The target is a thioredoxin from Kickxellomycotina.

Target sequence: MRFSQRRLYSSKGGQVLEATEANFEKDVLESPVPTVVDFYADWCGPCKMLGPIIEKAVKKDARVNLAKVNVDENLTLASDYKITSLPTVVGFRNGEPVAAFVGMRPPAAVEEFIQSIATDTEK

Starting nanobody, numbered sequentially along the chain: QVQLVESGGGSVQAGGSLRLSCVASGDTSGILALGWFRQAPGKEREGVAALLKIGDKTYYADSVKGRFTVSLDNAKNTVYLQMNSLKPEDTALYYCAAGTFTLVGYLNEANYDYWGQGTQVTVSA

Backbone model:
């Protein structure tokens, strides 16, 4: 157990973490900070291009966190959320999926997506 | 590239029920949100119910909560709107819509790129 190295990423924005079936509930669903979840696989070319774009946008906005989920290592989690295409990006707020997209998007669209889930009011 | 075809509309007495269907065809692999909208004569089009395929989350306008149910049959690429306890104010042209990139606010029509032609629902007093 690595409690002595425990990051407080779920309690503040701008953090990037690897999420798994073991920590998803605590670090994403129970997070007080909205979270962008990037479902990816190592073989997925578009995922490799999108990941850095999302990471940059999350660090720029800093009101949300980024959780990366490798679907090949987390088959049950991917199945529970019906992930059928990659990349799939899902915004979570208060334990609920509130926004999503599939496929590559330009940086401006990713920034708009993040801003949408970061605000307290429905746009 | 995505085609949506609504059916199941018609005339019904107040208190009655109808089930609308919407069949999606074409390149449906990117669809993440499916919604039902309606437009009554002289009114703006409004969101009624929506389903986010991610997590099977559903959303309803306050005016229809408890009376309407949205659901999806993935095998048939068909989304349904079960409308119970219908009222004259539910009279409208009902549209099916699909979105591939969504922001918060699933009853906001801006989240939907593809639209059907609509099916008329008429509820008599």
């Amino acid at each position: 157990m690595r409690f002595s190295q425990r990051r407080l990423y779920s309690s503040k924005g701008g953090q990037v973490l690897e999420a798994t079936e073991a920590n998803f509930e605590k670090d994403v669903l129970e997070s007080p900070v909205p979270t962008v979840v990037d479902f990816y696989a190592d073989w997925c070319g578009p995922c490799k291009m999108l990941g850095p774009i999302i990471e940059k946008a999350v660090k720029k906005d800093a009101r949300v966190n980024l959780a990366k989920v490798n679907v090949d290592e987390n088959l049950t989690l991917a199945s529970d959320y019906k992930i059928t295409s990659l990349p799939t990006v899902v915004g979570f707020r208060n334990g609920e999926p509130v926004a999503a997209f599939v496929g590559m998007r330009p940086p401006a669209a990713v920034e708009e997506f993040i801003q949408s889930i970061a605000t307290d009011t429905e746009k | 590239q995505v085609q949506l075809v609504e059916s199941g509309g018609g005339s019904v007495q107040a208190g009655g029920s109808l089930r609308l269907s919407c069949v999606a065809s074409g390149d449906t692999s990117g669809i993440l949100a499916l919604g039902w909208f309606r437009q009554a004569p002289g009114k703006e089009r409004e969101g009624v119910a929506a389903l986010l395929k991610i997590g099977d989350k559903t959303y309803y306008a306050d005016s229809v909560k408890g009376r309407f149910t949205v659901s999806l049959d993935n095998a048939k690429n068909t989304v349904y709107l079960q409308m119970n306890s219908l009222k004259p104010e539910d009279t409208a042209l009902y549209y099916c819509a699909a979105g591939t990139f969504t922001l918060v606010g699933y009853l906001n029509e801006a989240n939907y790129d593809y639209w059907g032609q609509g099916t008329q629902v008429t509820v008599s007093a």

All structures and binding changes here are computed predictions, not measurements.

The first step makes L32Y and Y59F. In the binder, CDR1 Leu32 packs against target Ala100, Phe101 and Val102, while CDR2 Tyr59 hydrogen-bonds to the backbone of target Pro97. Basically, the pair pushes predicted binding downward. No reliable pose emerges, so crowding at position 32 and the missing hydroxyl at 59 are only possible causes.

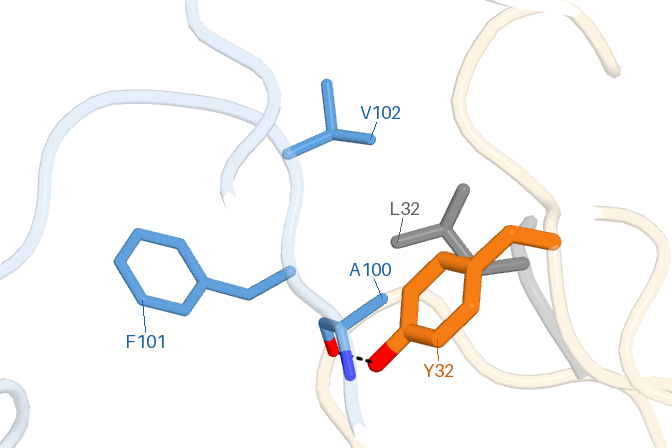
L32Y beside target Ala100, Phe101 and Val102, with the old side chain gray, the new one orange and target residues blue. The close-ups each come from a single predicted structure, whose polar contacts are dashed; some don't hold up in repeat predictions, and the text doesn't count them.

The starting design remains the template, the best design so far, and receives L52Y and K57D in CDR2. Both original residues touch target Pro97, and Lys57 forms a salt bridge with target Glu96. The predicted effect is strongly unfavorable for binding. The pose is uncertain, though aspartate could plausibly repel Glu96. Neither substitution is kept.

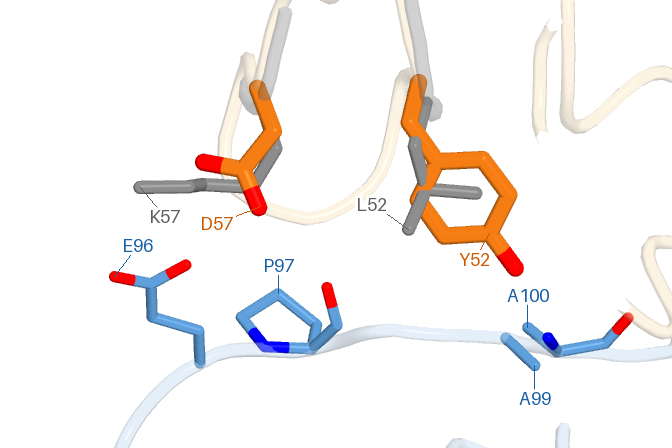
L52Y and K57D with target Glu96, Pro97, Ala99 and Ala100.

Next, L52F replaces the same leucine against target Pro97, and T102A replaces a CDR3 threonine that hydrogen-bonds to target Ala100 through both backbone and side chain. Predicted affinity improves greatly, and both join the template. Phe52 spreads across target Pro97, Val98, Ala99 and Ala100, while Ala102 retains the backbone bond. Broader nonpolar packing probably outweighs the bonds lost from the threonine hydroxyl and binder Tyr59, although neither substitution is tested alone.

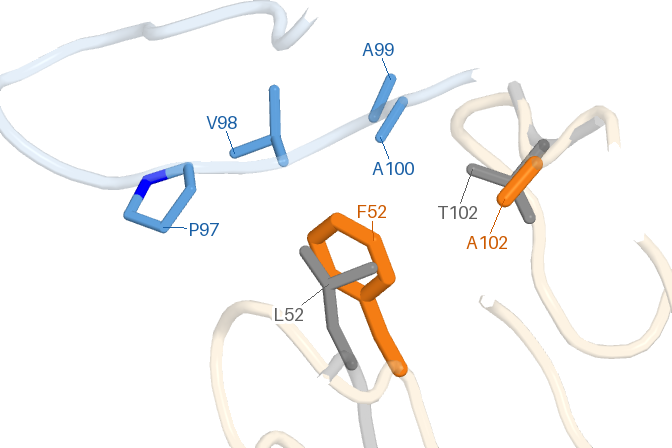
L52F and T102A with target Pro97 through Ala100.

D56S changes a CDR2 aspartate salt-bridged to target Lys82, and F101D changes a CDR3 phenylalanine resting on target Phe101, Arg105 and Ala109. Together they lower predicted binding and are discarded. Ser56 only grazes the lysine. Asp101 pairs with target Arg105, but binder Leu103 loses contact with target Glu112 and Phe113. The new salt bridge apparently cannot repay the lost bridge and packing.

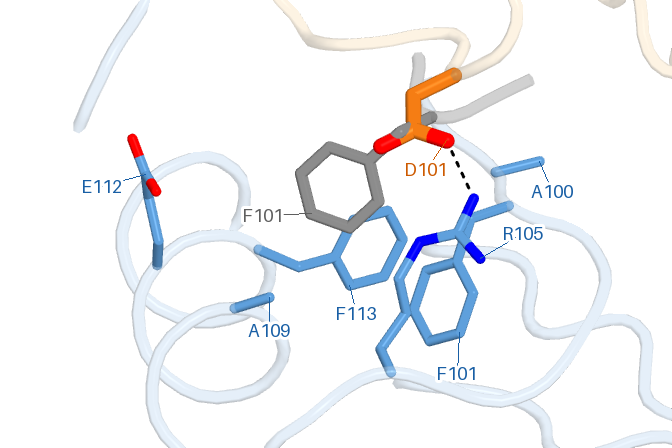
F101D among target Phe101, Arg105, Ala109 and Phe113.

The following step combines I54N, where CDR2 isoleucine touches target Val90 and Pro97, with F101N at the same aromatic contact. The computed effect on binding is very unfavorable, so the template stands. No dependable pose results; polar amides probably suit these largely nonpolar patches poorly.

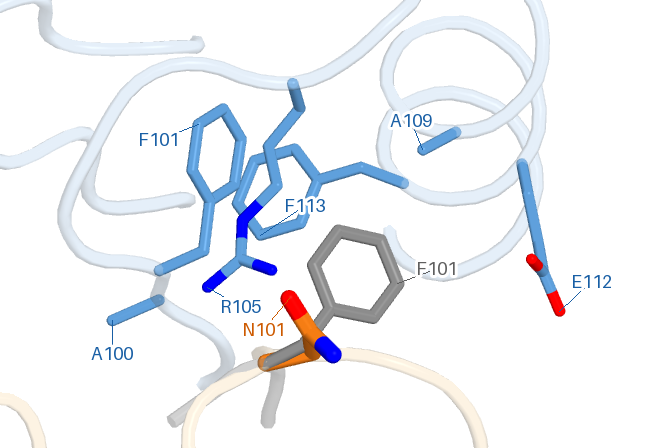
F101N, laid onto the earlier design's pose, near target Phe101, Arg105, Ala109 and Phe113.

A102S and N111Y both lie in CDR3, where Ala102 bonds to the backbone of target Ala100 and Asn111 has no stable contact. Predicted affinity falls sharply, and both are dropped. Ser102 keeps the bond and Tyr111 stays clear of the target, but binder Thr100 and Phe101 disengage from target Arg105. The loop may shift, though the substituted residues' own contacts do not explain the loss.

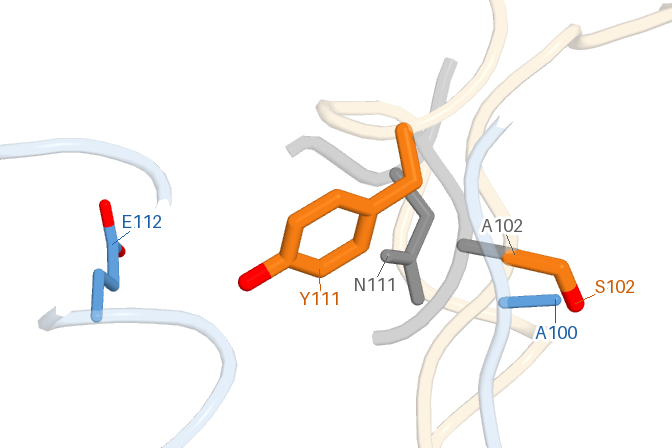
A102S and N111Y with target Ala100 and Glu112.

G55R replaces a CDR2 glycine that skims target Pro97, and Y106H replaces a CDR3 tyrosine that packs against and hydrogen-bonds to target Val98. This pair pushes predicted binding upward and enters the template. Arg55 lies against target Tyr81 and Pro97, hydrogen-bonding to Tyr81 and the Asp80 backbone, while His106 touches target Lys123. Arginine's reach may offset some lost CDR3 packing, but the credit remains shared.

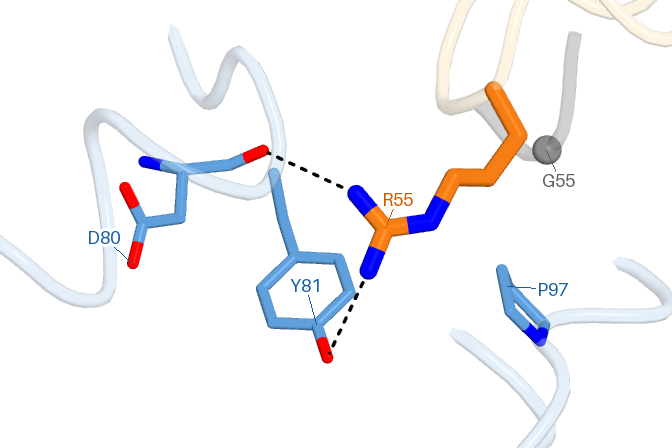
G55R with target Asp80, Tyr81 and Pro97.

In CDR3, T100V replaces a threonine hydrogen-bonded to target Val102 and Arg105, and V104M replaces a valine that packs on target Val98 and pairs with its backbone. The predicted effect is strongly unfavorable, and neither is retained. Met104 reaches target Arg93, Ser116 and Ile117, yet the backbone bonds to Val98 and Val102 disappear, as does one bond to Arg105. Extra packing seems a poor substitute for close pairing with the target strand.

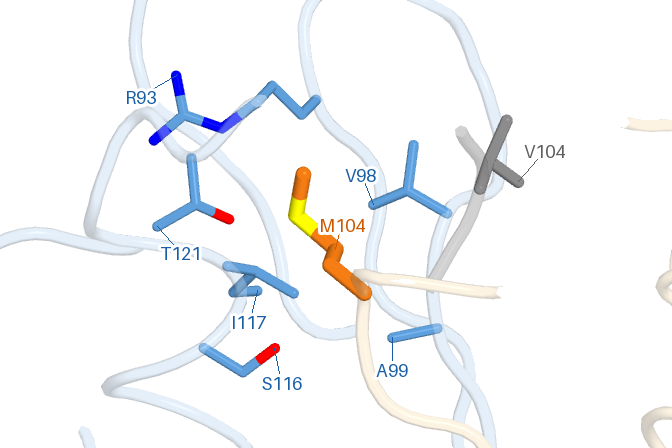
V104M, with the old binder laid onto the new pose, near target Arg93, Val98, Ser116 and Ile117.

S29N alters a CDR1 serine whose backbone bonds to target Thr84; L103I alters a CDR3 leucine lightly touching target Val98, Ala99 and Ser116. Expected affinity is reduced, leaving the template unchanged. Asn29 loses the bond, and although Ile103 packs on Ala99, binder Phe52 loses its hold on target Pro97 through Ala99. The differently branched side chain may displace the ring.

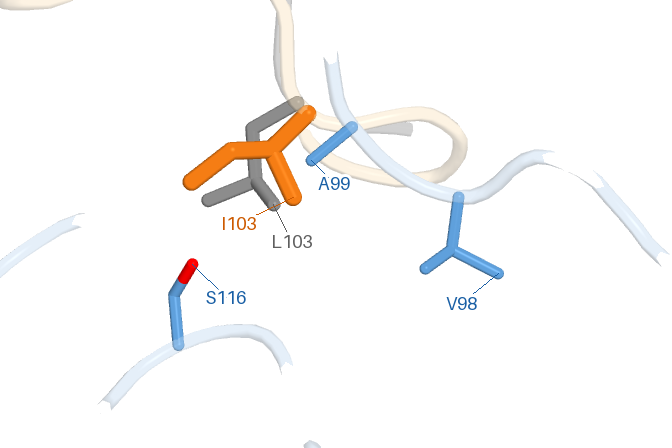
L103I with target Val98, Ala99 and Ser116.

F52I and R55N change the CDR2 ring covering target Pro97 through Ala100 and the arginine engaging target Asp80, Tyr81 and Pro97. They push predicted binding far downward and are set aside. Ile52 makes no lasting contact, and Asn55 holds only Pro97. Both side chains are probably too short to replace the former contacts.

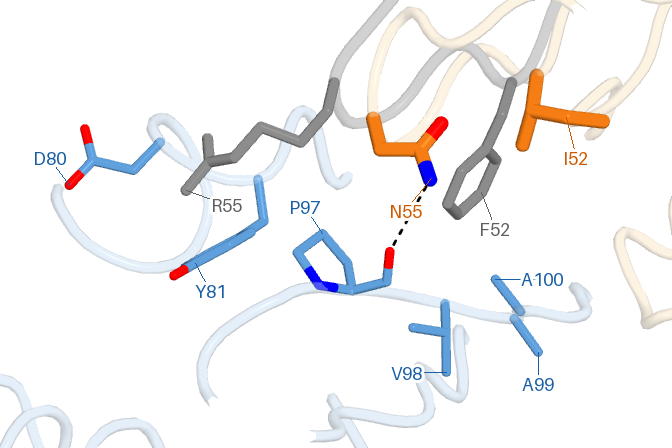
R55N and F52I with target Asp80, Tyr81 and Pro97 through Ala100.

F52Q changes that ring again, alongside G105I at a CDR3 glycine brushing target Lys123. The computed effect is highly unfavorable for binding, and the template stays. The pose is unreliable, but glutamine is presumably a poor match for the nonpolar strand surface.

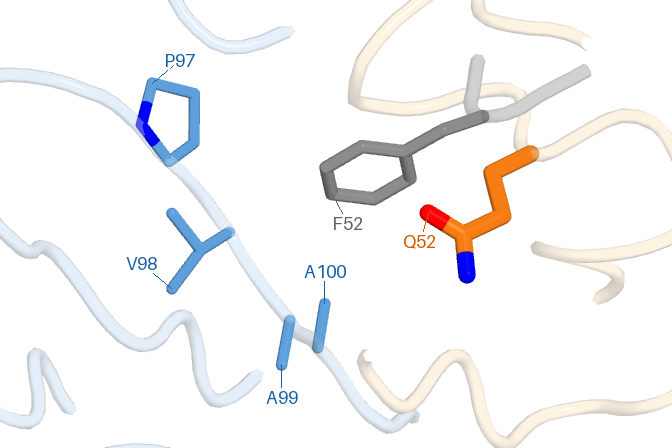
F52Q with target Pro97 through Ala100.

S29F, at the serine bonded to target Thr84, is then paired with F52I at the same strand contact. Predicted affinity drops steeply, so both are discarded. There is no trustworthy pose to inspect, but a second large loss involving Ile52 suggests that hydrophobicity alone cannot replace the flat ring.

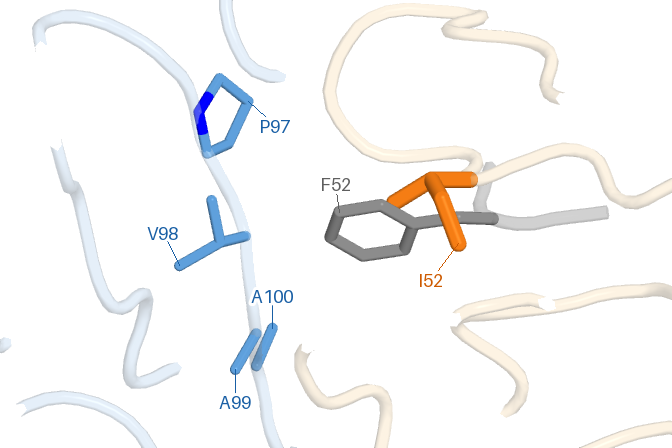
F52I with target Pro97 through Ala100.

K57Y replaces a lysine with no persistent contact in this template, and G105S replaces the glycine near target Lys123. The pair lowers predicted binding and is not kept. Tyr57 packs against and hydrogen-bonds to target Glu96, while Ser105 makes no stable contact. Some CDR3 packing returns, but binder Ile54 leaves target Tyr81, binder Phe101 leaves target Phe113, and binder Val104 loses its backbone bond. These losses may outweigh the gains.

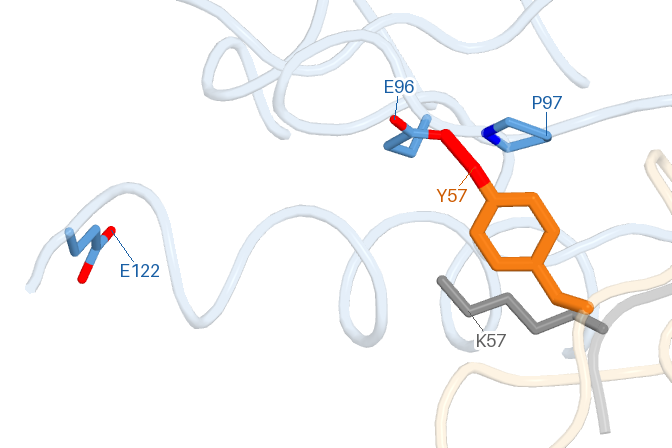
K57Y with target Glu96, Pro97 and Glu122.

G30Q changes a CDR1 glycine grazing target Ser85 and Val102, while F101W changes the binder ring against target Phe101 and Phe113. The predicted effect is strongly unfavorable, and neither is adopted. Gln30 packs on Val102, and Trp101 touches target Phe101, Arg105 and Ala109, but binder Val104 loses its backbone bond. With several contacts gained, the size of the loss has no clear explanation.

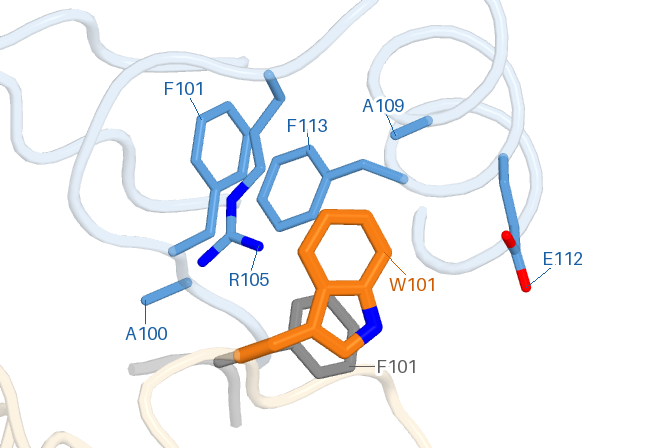
F101W among target Phe101, Arg105, Ala109 and Phe113.

L32I replaces the CDR1 leucine on target Ala100, Phe101 and Val102, and G105R replaces the glycine beside target Lys123. Predicted affinity improves, and both are carried forward. Ile32 touches only Val102, while binder Arg105 packs against target Asp120 and Lys123 and bonds to the backbones of Thr121 and Lys123. Binder framework Asp62 also forms a salt bridge with Lys123. Gripping the target's tail plausibly helps, though the two substitutions are not separated.

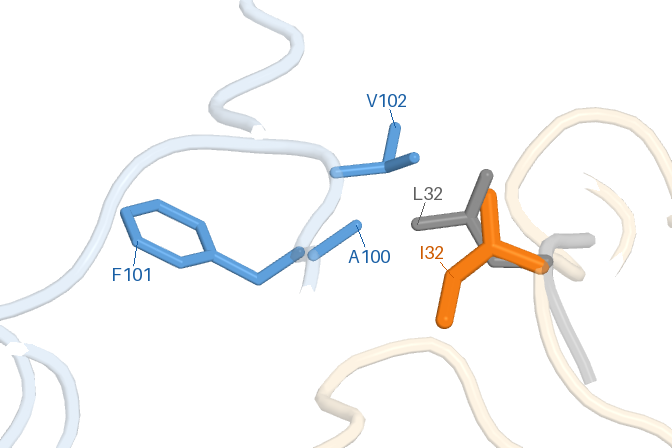
L32I with target Ala100, Phe101 and Val102.

This template is the best design overall, with a confidently modelled interface and far better predicted binding than the start. It carries L32I, L52F, G55R, T102A, G105R and Y106H.

Final sequence: QVQLVESGGGSVQAGGSLRLSCVASGDTSGIIALGWFRQAPGKEREGVAALFKIRDKTYYADSVKGRFTVSLDNAKNTVYLQMNSLKPEDTALYYCAAGTFALVRHLNEANYDYWGQGTQVTVSA

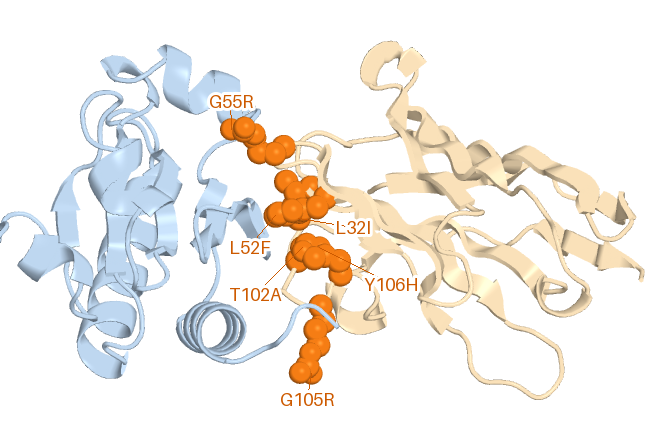
The final complex, with the target pale blue, the binder pale orange and side chains that differ from the start as orange spheres.

The predictions favor a binder built around the target strand from Pro97 to Val102, with phenylalanine at binder position 52 covering it and binder Thr100 and Ala102 pairing with its backbone. Binder Phe101, Leu103 and Val104 supply nonpolar packing against the helix spanning target Ala109 to Ile117, and binder Ile54 does the same at target Tyr81 and Val90.

Around this core, they favor long arginines at binder positions 55 and 105, reaching target Tyr81 and the tail, and complementary charges: binder Asp56 with target Lys82, and binder Lys57 with target Glu96. Since every step changes a pair of residues, individual preferences remain inferences. The predictions argue against polar replacements at binder positions 52, 54 and 101, isoleucine at 52, a hydroxyl at 102, and extra bulk that disturbs the pairing with the target strand.